# Substitutions in an antibody Fv against a ribonucleotide reductase subunit

The target was the ribonucleotide-diphosphate reductase alpha subunit from Rhodobacterales, possibly a single domain of it.

Target sequence: MASFRMDCVLEWDGILSDPMTLTVNVIPDGPDHRGAGSFAMPTRFIGTAMRSEAPLRAIAHDGSGFDLTVHRFDMTTGIAYFRTLGALPVEDRRSA

Starting Fv, numbered sequentially along each chain: VH: EVQLQESGPSLVKPSQTLSLTCSVTGDSVKDATFSWIRKFPGNKLEYMGYIENEGDTVYHPSLKSRISITRDTSKNQYYLQLNSVTTEDTATYYCARLGKFYWGQGTSVTVSS VL: DIVLTQSPATLSVTPGDSVSLSCRASQSYSPFFHWYQQKSHESPRLLIKYAKTLESGIPSRFSGSGSGTDFTLSINSVETEDFGMYFCQQILEDPFTFGGGTKLEIK

In silico complex, binder last:
Amino acid sequence: MASFRMDCVLEWDGILSDPMTLTVNVIPDGPDHRGAGSFAMPTRFIGTAMRSEAPLRAIAHDGSGFDLTVHRFDMTTGIAYFRTLGALPVEDRRSA
Amino acid sequence: EVQLQESGPSLVKPSQTLSLTCSVTGDSVKDATFSWIRKFPGNKLEYMGYIENEGDTVYHPSLKSRISITRDTSKNQYYLQLNSVTTEDTATYYCARLGKFYWGQGTSVTVSS
Amino acid sequence: DIVLTQSPATLSVTPGDSVSLSCRASQSYSPFFHWYQQKSHESPRLLIKYAKTLESGIPSRFSGSGSGTDFTLSINSVETEDFGMYFCQQILEDPFTFGGGTKLEIK
């Protein structure tokens, strides 16, 4: 299972986080890929991630990105755990 | 279908408070981010501020001393209050859903004595 | 505040022409940038989000490009329905700001 870090900004309903980093684990899904991973939850998104029915979007510097849902948030560490919605757009992003 | 409709006075006197209402249908004010934007004569747009699903607000710094955005989730409405208006506040005012890019039709407000 | 400078202020064209509208930012903020169209007596309509992503329902003759401080909206083969105002918007920093607009008008 390959993983990588992605510098990005999270977006929910037009609201952006400060710059941050995701840890993404690549999960093969037939001809496609899915992702699961973690990030340090931005303070402004704590309530949103726990209550929102809409996905968050991770947006890289080039405008590429993917939708994700948070399925667990550890309040002690401040770490959110997520799954991607739909295919993860990864080709040469894997890291050993 | 999401629809937003502005309502309020079309004429306000200088030094008074401008109060506008946005009525939202097809979406719930408590579940999304809603904003006020205005267009001045001469086609300049200004983003005035927004209210988040949690009820927190963000305002344009130049307006912060005199703007208030509030909501009533039971009526599915949100509101703009702009205090101490001058003729420079004459504009078309729009309500909008931030993340989905739905806009109301706009309401024209003139500030004149 | 981030200043957005749109050029030209007015662009006069014949239907069928291809055009490019420029938006220059005072500092780099790729990709947090949108393009809107506003026709007379209508509300603004989103065309391009995040510099390059075409909004659902917008004709493919519209496209966005650019990075850093320079962004371009392109219209391939202008149609009569395309005349009106075009605005860029930055969404990286509060307050969100708009460019001054480009008027696309019939020649």

All structures and effects below were computed, and none was confirmed by experiment.

1. Taken together, heavy-chain E52->D and E54->I and light-chain D94->L were predicted to favor binding. In CDR-H2, E54 had formed a salt bridge with target R51, whereas I54 packed against target T48 and R51. Neighboring heavy-chain N53 gained packing and a backbone hydrogen bond at target T48. D52 only grazed the target, and L94 made no steady contact. A closer fit against the target helix may have outweighed the lost charge pair. This variant became the current lead.

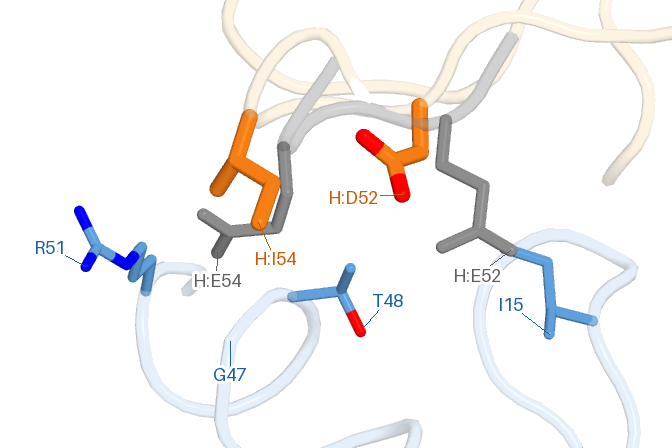
Heavy-chain E54->I and E52->D near target T48 and R51, with old side chains gray, new ones orange and target residues blue. In every panel, a dashed line is a polar contact in that particular model; some don't hold up in repeat predictions, and the text doesn't count them.

2. The heavy-chain L98->I, G99->V variant was predicted to bind far more weakly than the current lead. In CDR-H3, L98 had rested on target G14, and G99 had hydrogen-bonded to target D13, backbone to backbone. The variant could not be placed reliably. Both new residues branch near the backbone, which may have distorted this close approach.

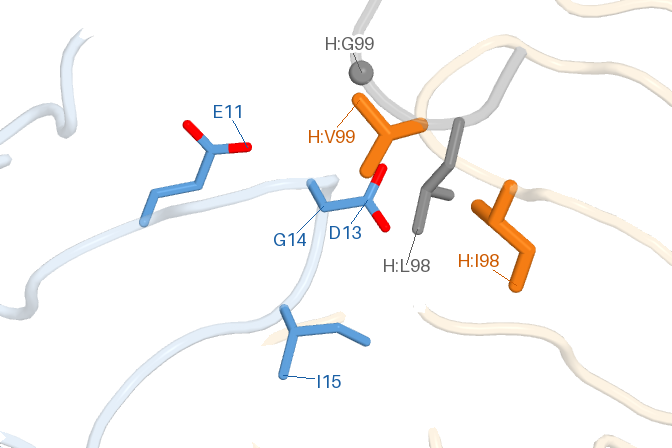
Heavy-chain L98->I and G99->V beside target D13, G14 and I15.

3. For heavy-chain N53->F, I54->V and K100->M, the prediction was much looser binding, with no dependable binding position. N53 had packed on target W12 and T48 and hydrogen-bonded to the T48 backbone, which a phenylalanine side chain cannot do. Valine also shortened the side chain facing the helix, while K100 had merely brushed target D13.

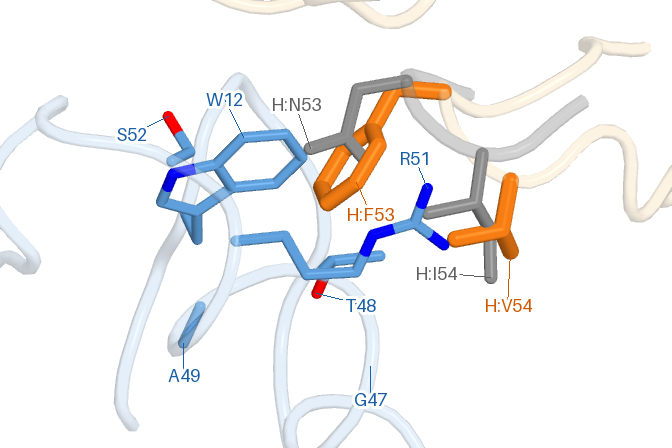
Heavy-chain N53->F and I54->V near target W12, T48 and R51.

4. With light-chain Y29->I, P31->I and F96->L, the modelled association improved. In CDR-L1, I31 covered target H61 and G63 as proline had, and positions 29 and 96 made no steady contact before or after. The gains lay elsewhere: light-chain S30 hydrogen-bonded to target H61, and light-chain I91 packed on target L16. The loops may have settled differently. All three substitutions were carried forward.

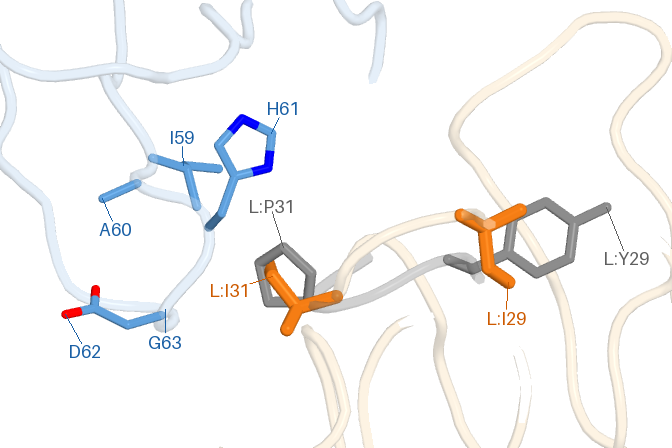
Light-chain P31->I and Y29->I near target H61, D62 and G63.

5. Binding after heavy-chain T33->I and I54->D and light-chain I31->V was predicted to be much weaker. D54 restored a salt bridge to target R51, but position 54 stopped packing on target G47 and T48, and heavy-chain D52 and N53 lost their hold on T48. I33 traded a side-chain hydrogen bond to target D13 for more packing, and V31 added contact with target D62. Read alongside variant 1, this suggested that the helix preferred nonpolar packing to an acidic partner.

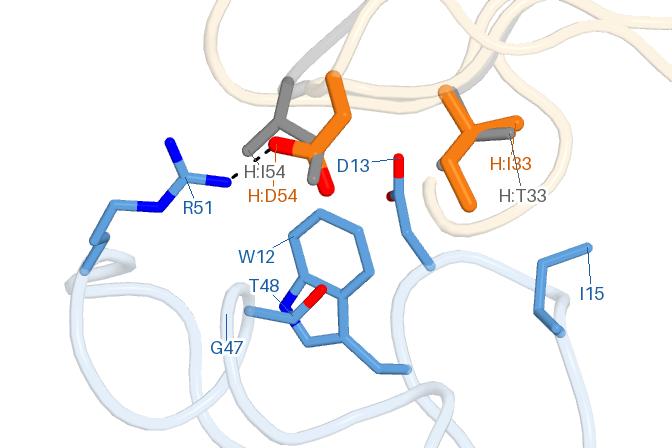
Heavy-chain T33->I and I54->D with target D13, T48 and R51.

6. As a set, light-chain I31->N, Y50->G and I91->V strongly disfavored predicted binding, leaving the complex poorly defined. The original residues had covered target H61 and G63, I59, and L16, respectively. Each replacement offered less nonpolar surface, and glycine removed the CDR-L2 ring entirely.

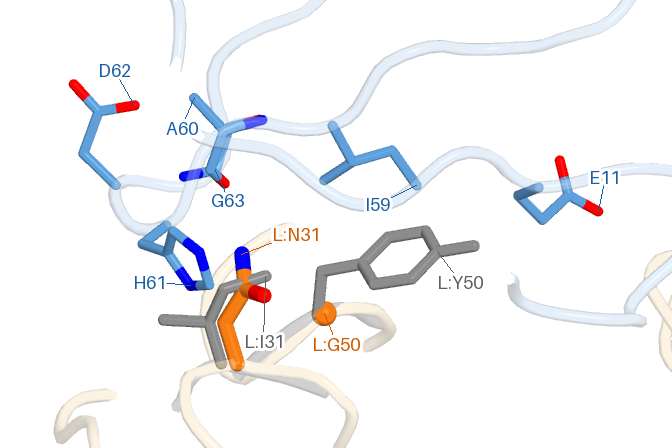
Light-chain I31->N and Y50->G, laid onto the earlier pose, near target I59, H61 and G63.

7. The variant with heavy-chain R97->Y and light-chain I91->H and L92->Y was a far weaker predicted binder than the current lead, without a credible arrangement on the target. Tyrosine could not reproduce the salt bridge from R97 to target D13. In CDR-L3, I91 had packed on target L16 and L92 had skimmed target V9 and L16, so rings there may also have fitted poorly.

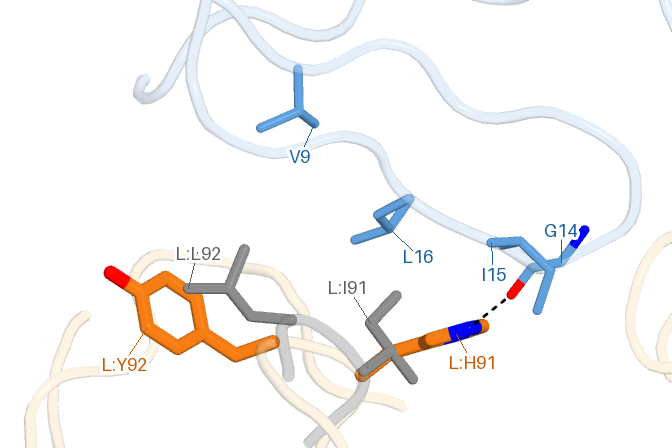
Light-chain I91->H and L92->Y beside target V9 and L16.

8. For heavy-chain T33->K and R97->H and light-chain I91->Y, computed binding was much looser, and the Fv found no convincing position. T33 in CDR-H1 had hydrogen-bonded to target D13 and packed on target I15. Lysine offered D13 a positive charge but may have been too long, while histidine, short and mostly neutral, was a poor stand-in for arginine. Tyrosine added bulk beside target L16.

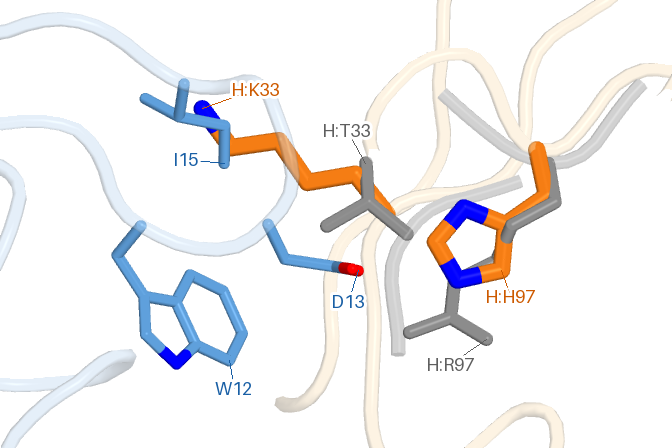
Heavy-chain T33->K and R97->H, laid onto the earlier pose, around target D13.

9. With heavy-chain K100->R and light-chain F32->H, the predicted association deteriorated sharply and its geometry became uncertain. K100 had no steady contact, whereas F32 had lain against target V9, L16 and I59. A polar ring on this hydrophobic patch was the likelier cause.

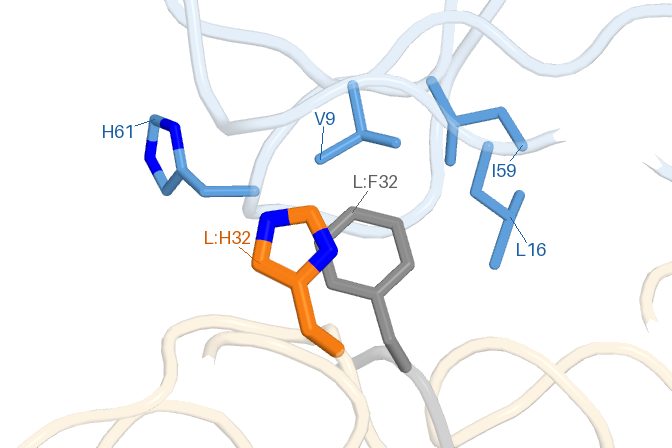
Light-chain F32->H among target V9, L16, I59 and H61.

10. Binding after heavy-chain R97->Q and light-chain Y50->T was expected to be weaker. Glutamine reached target D13 with a hydrogen bond in place of the salt bridge, and threonine lost the tyrosine's contact with target I59. CDR-H2 also gave up contacts with target T48, suggesting that the disturbance had spread across the interface.

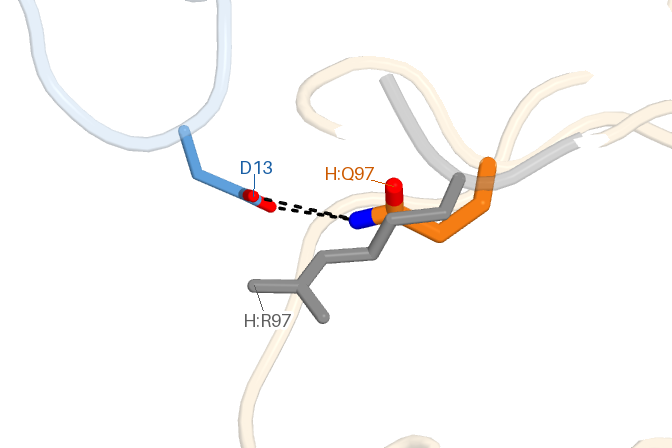
Heavy-chain R97->Q facing target D13.

11. In combination, heavy-chain Y50->F and N53->L and light-chain F32->Q were predicted to disfavor binding heavily, and no trustworthy complex emerged. Heavy-chain Y50, which had packed on target I15, lost only its hydroxyl. The other changes looked more disruptive: leucine removed the hydrogen-bonding group aimed at the backbone of target T48, and glutamine put an amide on the hydrophobic patch.

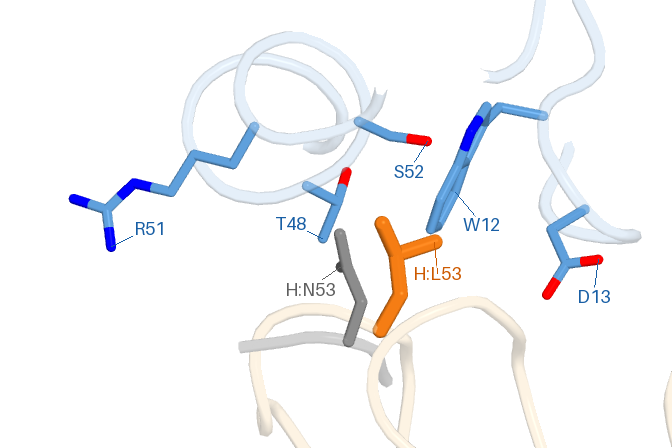
Heavy-chain N53->L, laid onto the earlier pose, near target W12 and T48.

12. The heavy-chain T33->I, L98->N variant was about equal to the current lead in predicted binding and was not kept. I33 again lost the side-chain hydrogen bond to target D13 while packing on target W12, D13 and I15. N98 replaced packing on target G14 with hydrogen bonds to the D13 and G14 backbone. Light-chain S30 gained a bond to the target H61 backbone, and heavy-chain N53 lost its bond to target T48. Gains and losses apparently balanced, so isoleucine at 33 was tolerable in this setting.

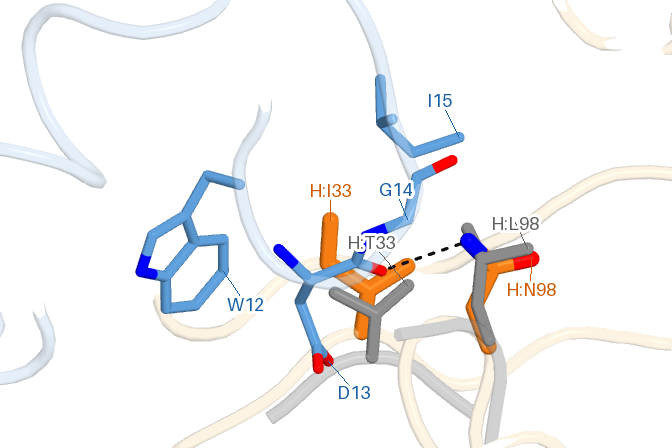
Heavy-chain T33->I and L98->N along target W12, D13, G14 and I15.

13. For heavy-chain D52->S and light-chain S30->W, modelled binding was about as tight as before, and the current lead stayed. Tryptophan gave up the hydrogen bond to target H61 but spread over target D7, C8, V9, P19, A60 and H61. Light-chain I31 also reached target D62, while S52 largely withdrew from target T48. Broader contact brought no net benefit.

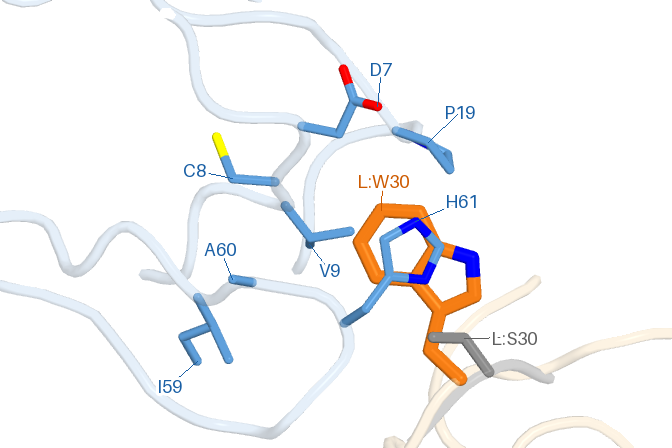
Light-chain S30->W against target D7, V9, P19 and H61.

14. With heavy-chain A32->G and light-chain I91->V, the predicted association improved, and this variant became the current lead. G32 lightly touched target W12 and D13, where alanine had grazed only D13, and V91 eased away from target L16. These contacts did not explain the gain, though smaller residues may have let their neighbors seat better. The result also suggested that I91->V had not been the main problem in variant 6.

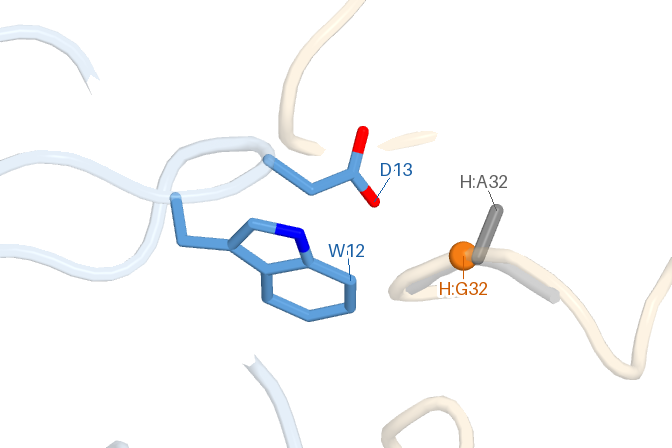
Heavy-chain A32->G next to target W12 and D13.

15. Binding after light-chain F32->W and Y50->F was computed to be weaker. W32 met the same target residues as phenylalanine had, V9, L16, I59 and H61, and F50 still packed on target I59. The contacts left the decline unexplained, although ring size or the missing hydroxyl may have mattered.

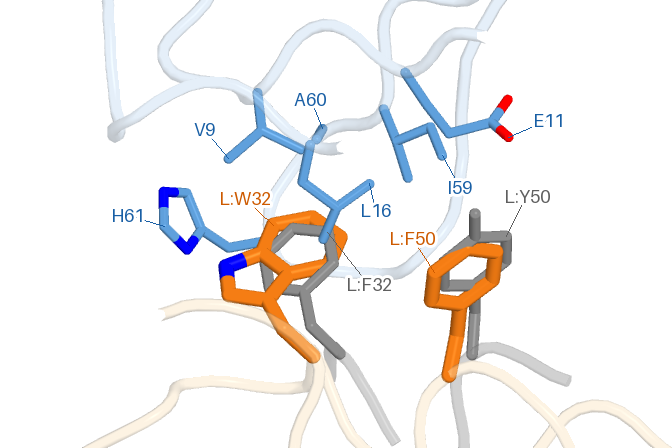
Light-chain F32->W and Y50->F over target V9, L16, I59 and H61.

16. Together, light-chain F32->Y, Y50->M and L92->D greatly disfavored predicted binding, with no well-supported placement. They brought a hydroxyl and a carboxylate toward target V9 and L16 and replaced the ring on target I59 with a flexible chain. Polar groups would probably have been costly to bury there.

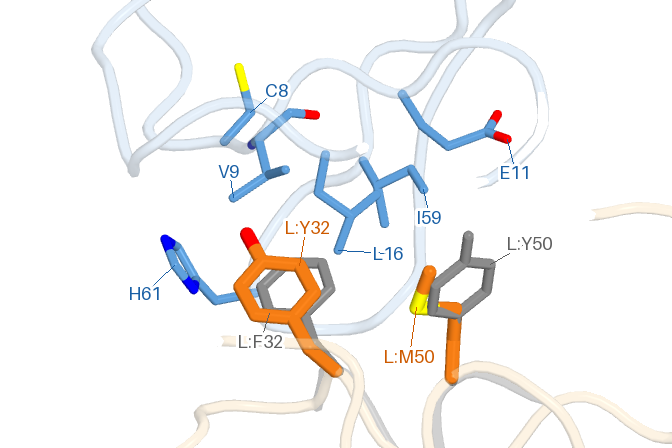
Light-chain F32->Y and Y50->M, laid onto the earlier pose, near target V9, L16 and I59.

17. The light-chain S30->T, F32->R, L92->Y variant was predicted to be a far weaker binder than the current lead, and its position remained unresolved. Threonine retained a hydroxyl where serine had bonded to target H61. Arginine, however, put a charge on the hydrophobic patch, and tyrosine may have crowded target V9 and L16.

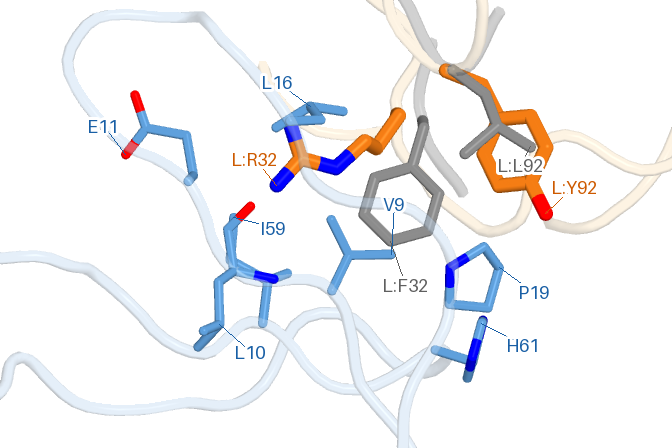
Light-chain F32->R and L92->Y, laid onto the earlier pose, near target V9, L16 and I59.

Variant 14 was the best overall. It carried heavy-chain A32->G, E52->D and E54->I and light-chain Y29->I, P31->I, I91->V, D94->L and F96->L. It was predicted to bind far better than the starting design, with moderate confidence in the modelled interface.

Final sequence: VH: EVQLQESGPSLVKPSQTLSLTCSVTGDSVKDGTFSWIRKFPGNKLEYMGYIDNIGDTVYHPSLKSRISITRDTSKNQYYLQLNSVTTEDTATYYCARLGKFYWGQGTSVTVSS VL: DIVLTQSPATLSVTPGDSVSLSCRASQSISIFFHWYQQKSHESPRLLIKYAKTLESGIPSRFSGSGSGTDFTLSINSVETEDFGMYFCQQVLELPLTFGGGTKLEIK

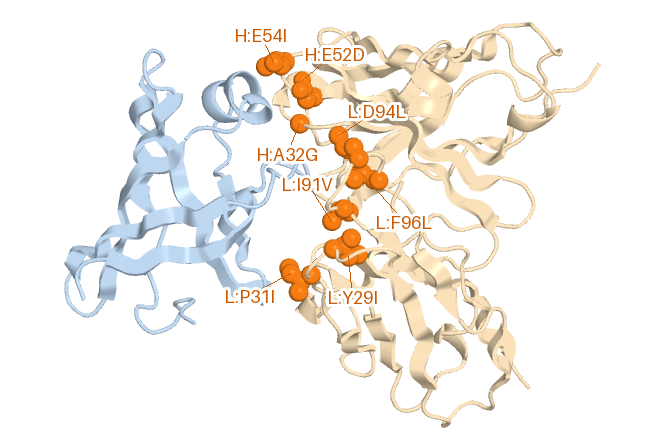
The final complex, with the target pale blue, the binder pale orange and side chains that differ from the start as orange spheres.

Because substitutions always came in groups, the preferences at single positions remained inferences. At the target loop around D13, the predictions favored a positive charge from heavy-chain R97, backbone pairing from heavy-chain G99 and a compact residue at heavy-chain 33, with heavy-chain Y50 and L98 covering target I15 and G14. At the target helix around T48 and R51, they favored a hydrogen-bonding asparagine at heavy-chain 53 and a nonpolar isoleucine at 54.

On the patch of target V9, L16 and I59, the predictions favored light-chain F32 and Y50, with a small aliphatic residue at light-chain 91 and with S30 and I31 beside target H61. They argued against acids at heavy-chain 54, replacement of heavy-chain R97, branching at heavy-chain 98 and 99, polar or larger residues at light-chain 32, and rings at light-chain 91 and 92.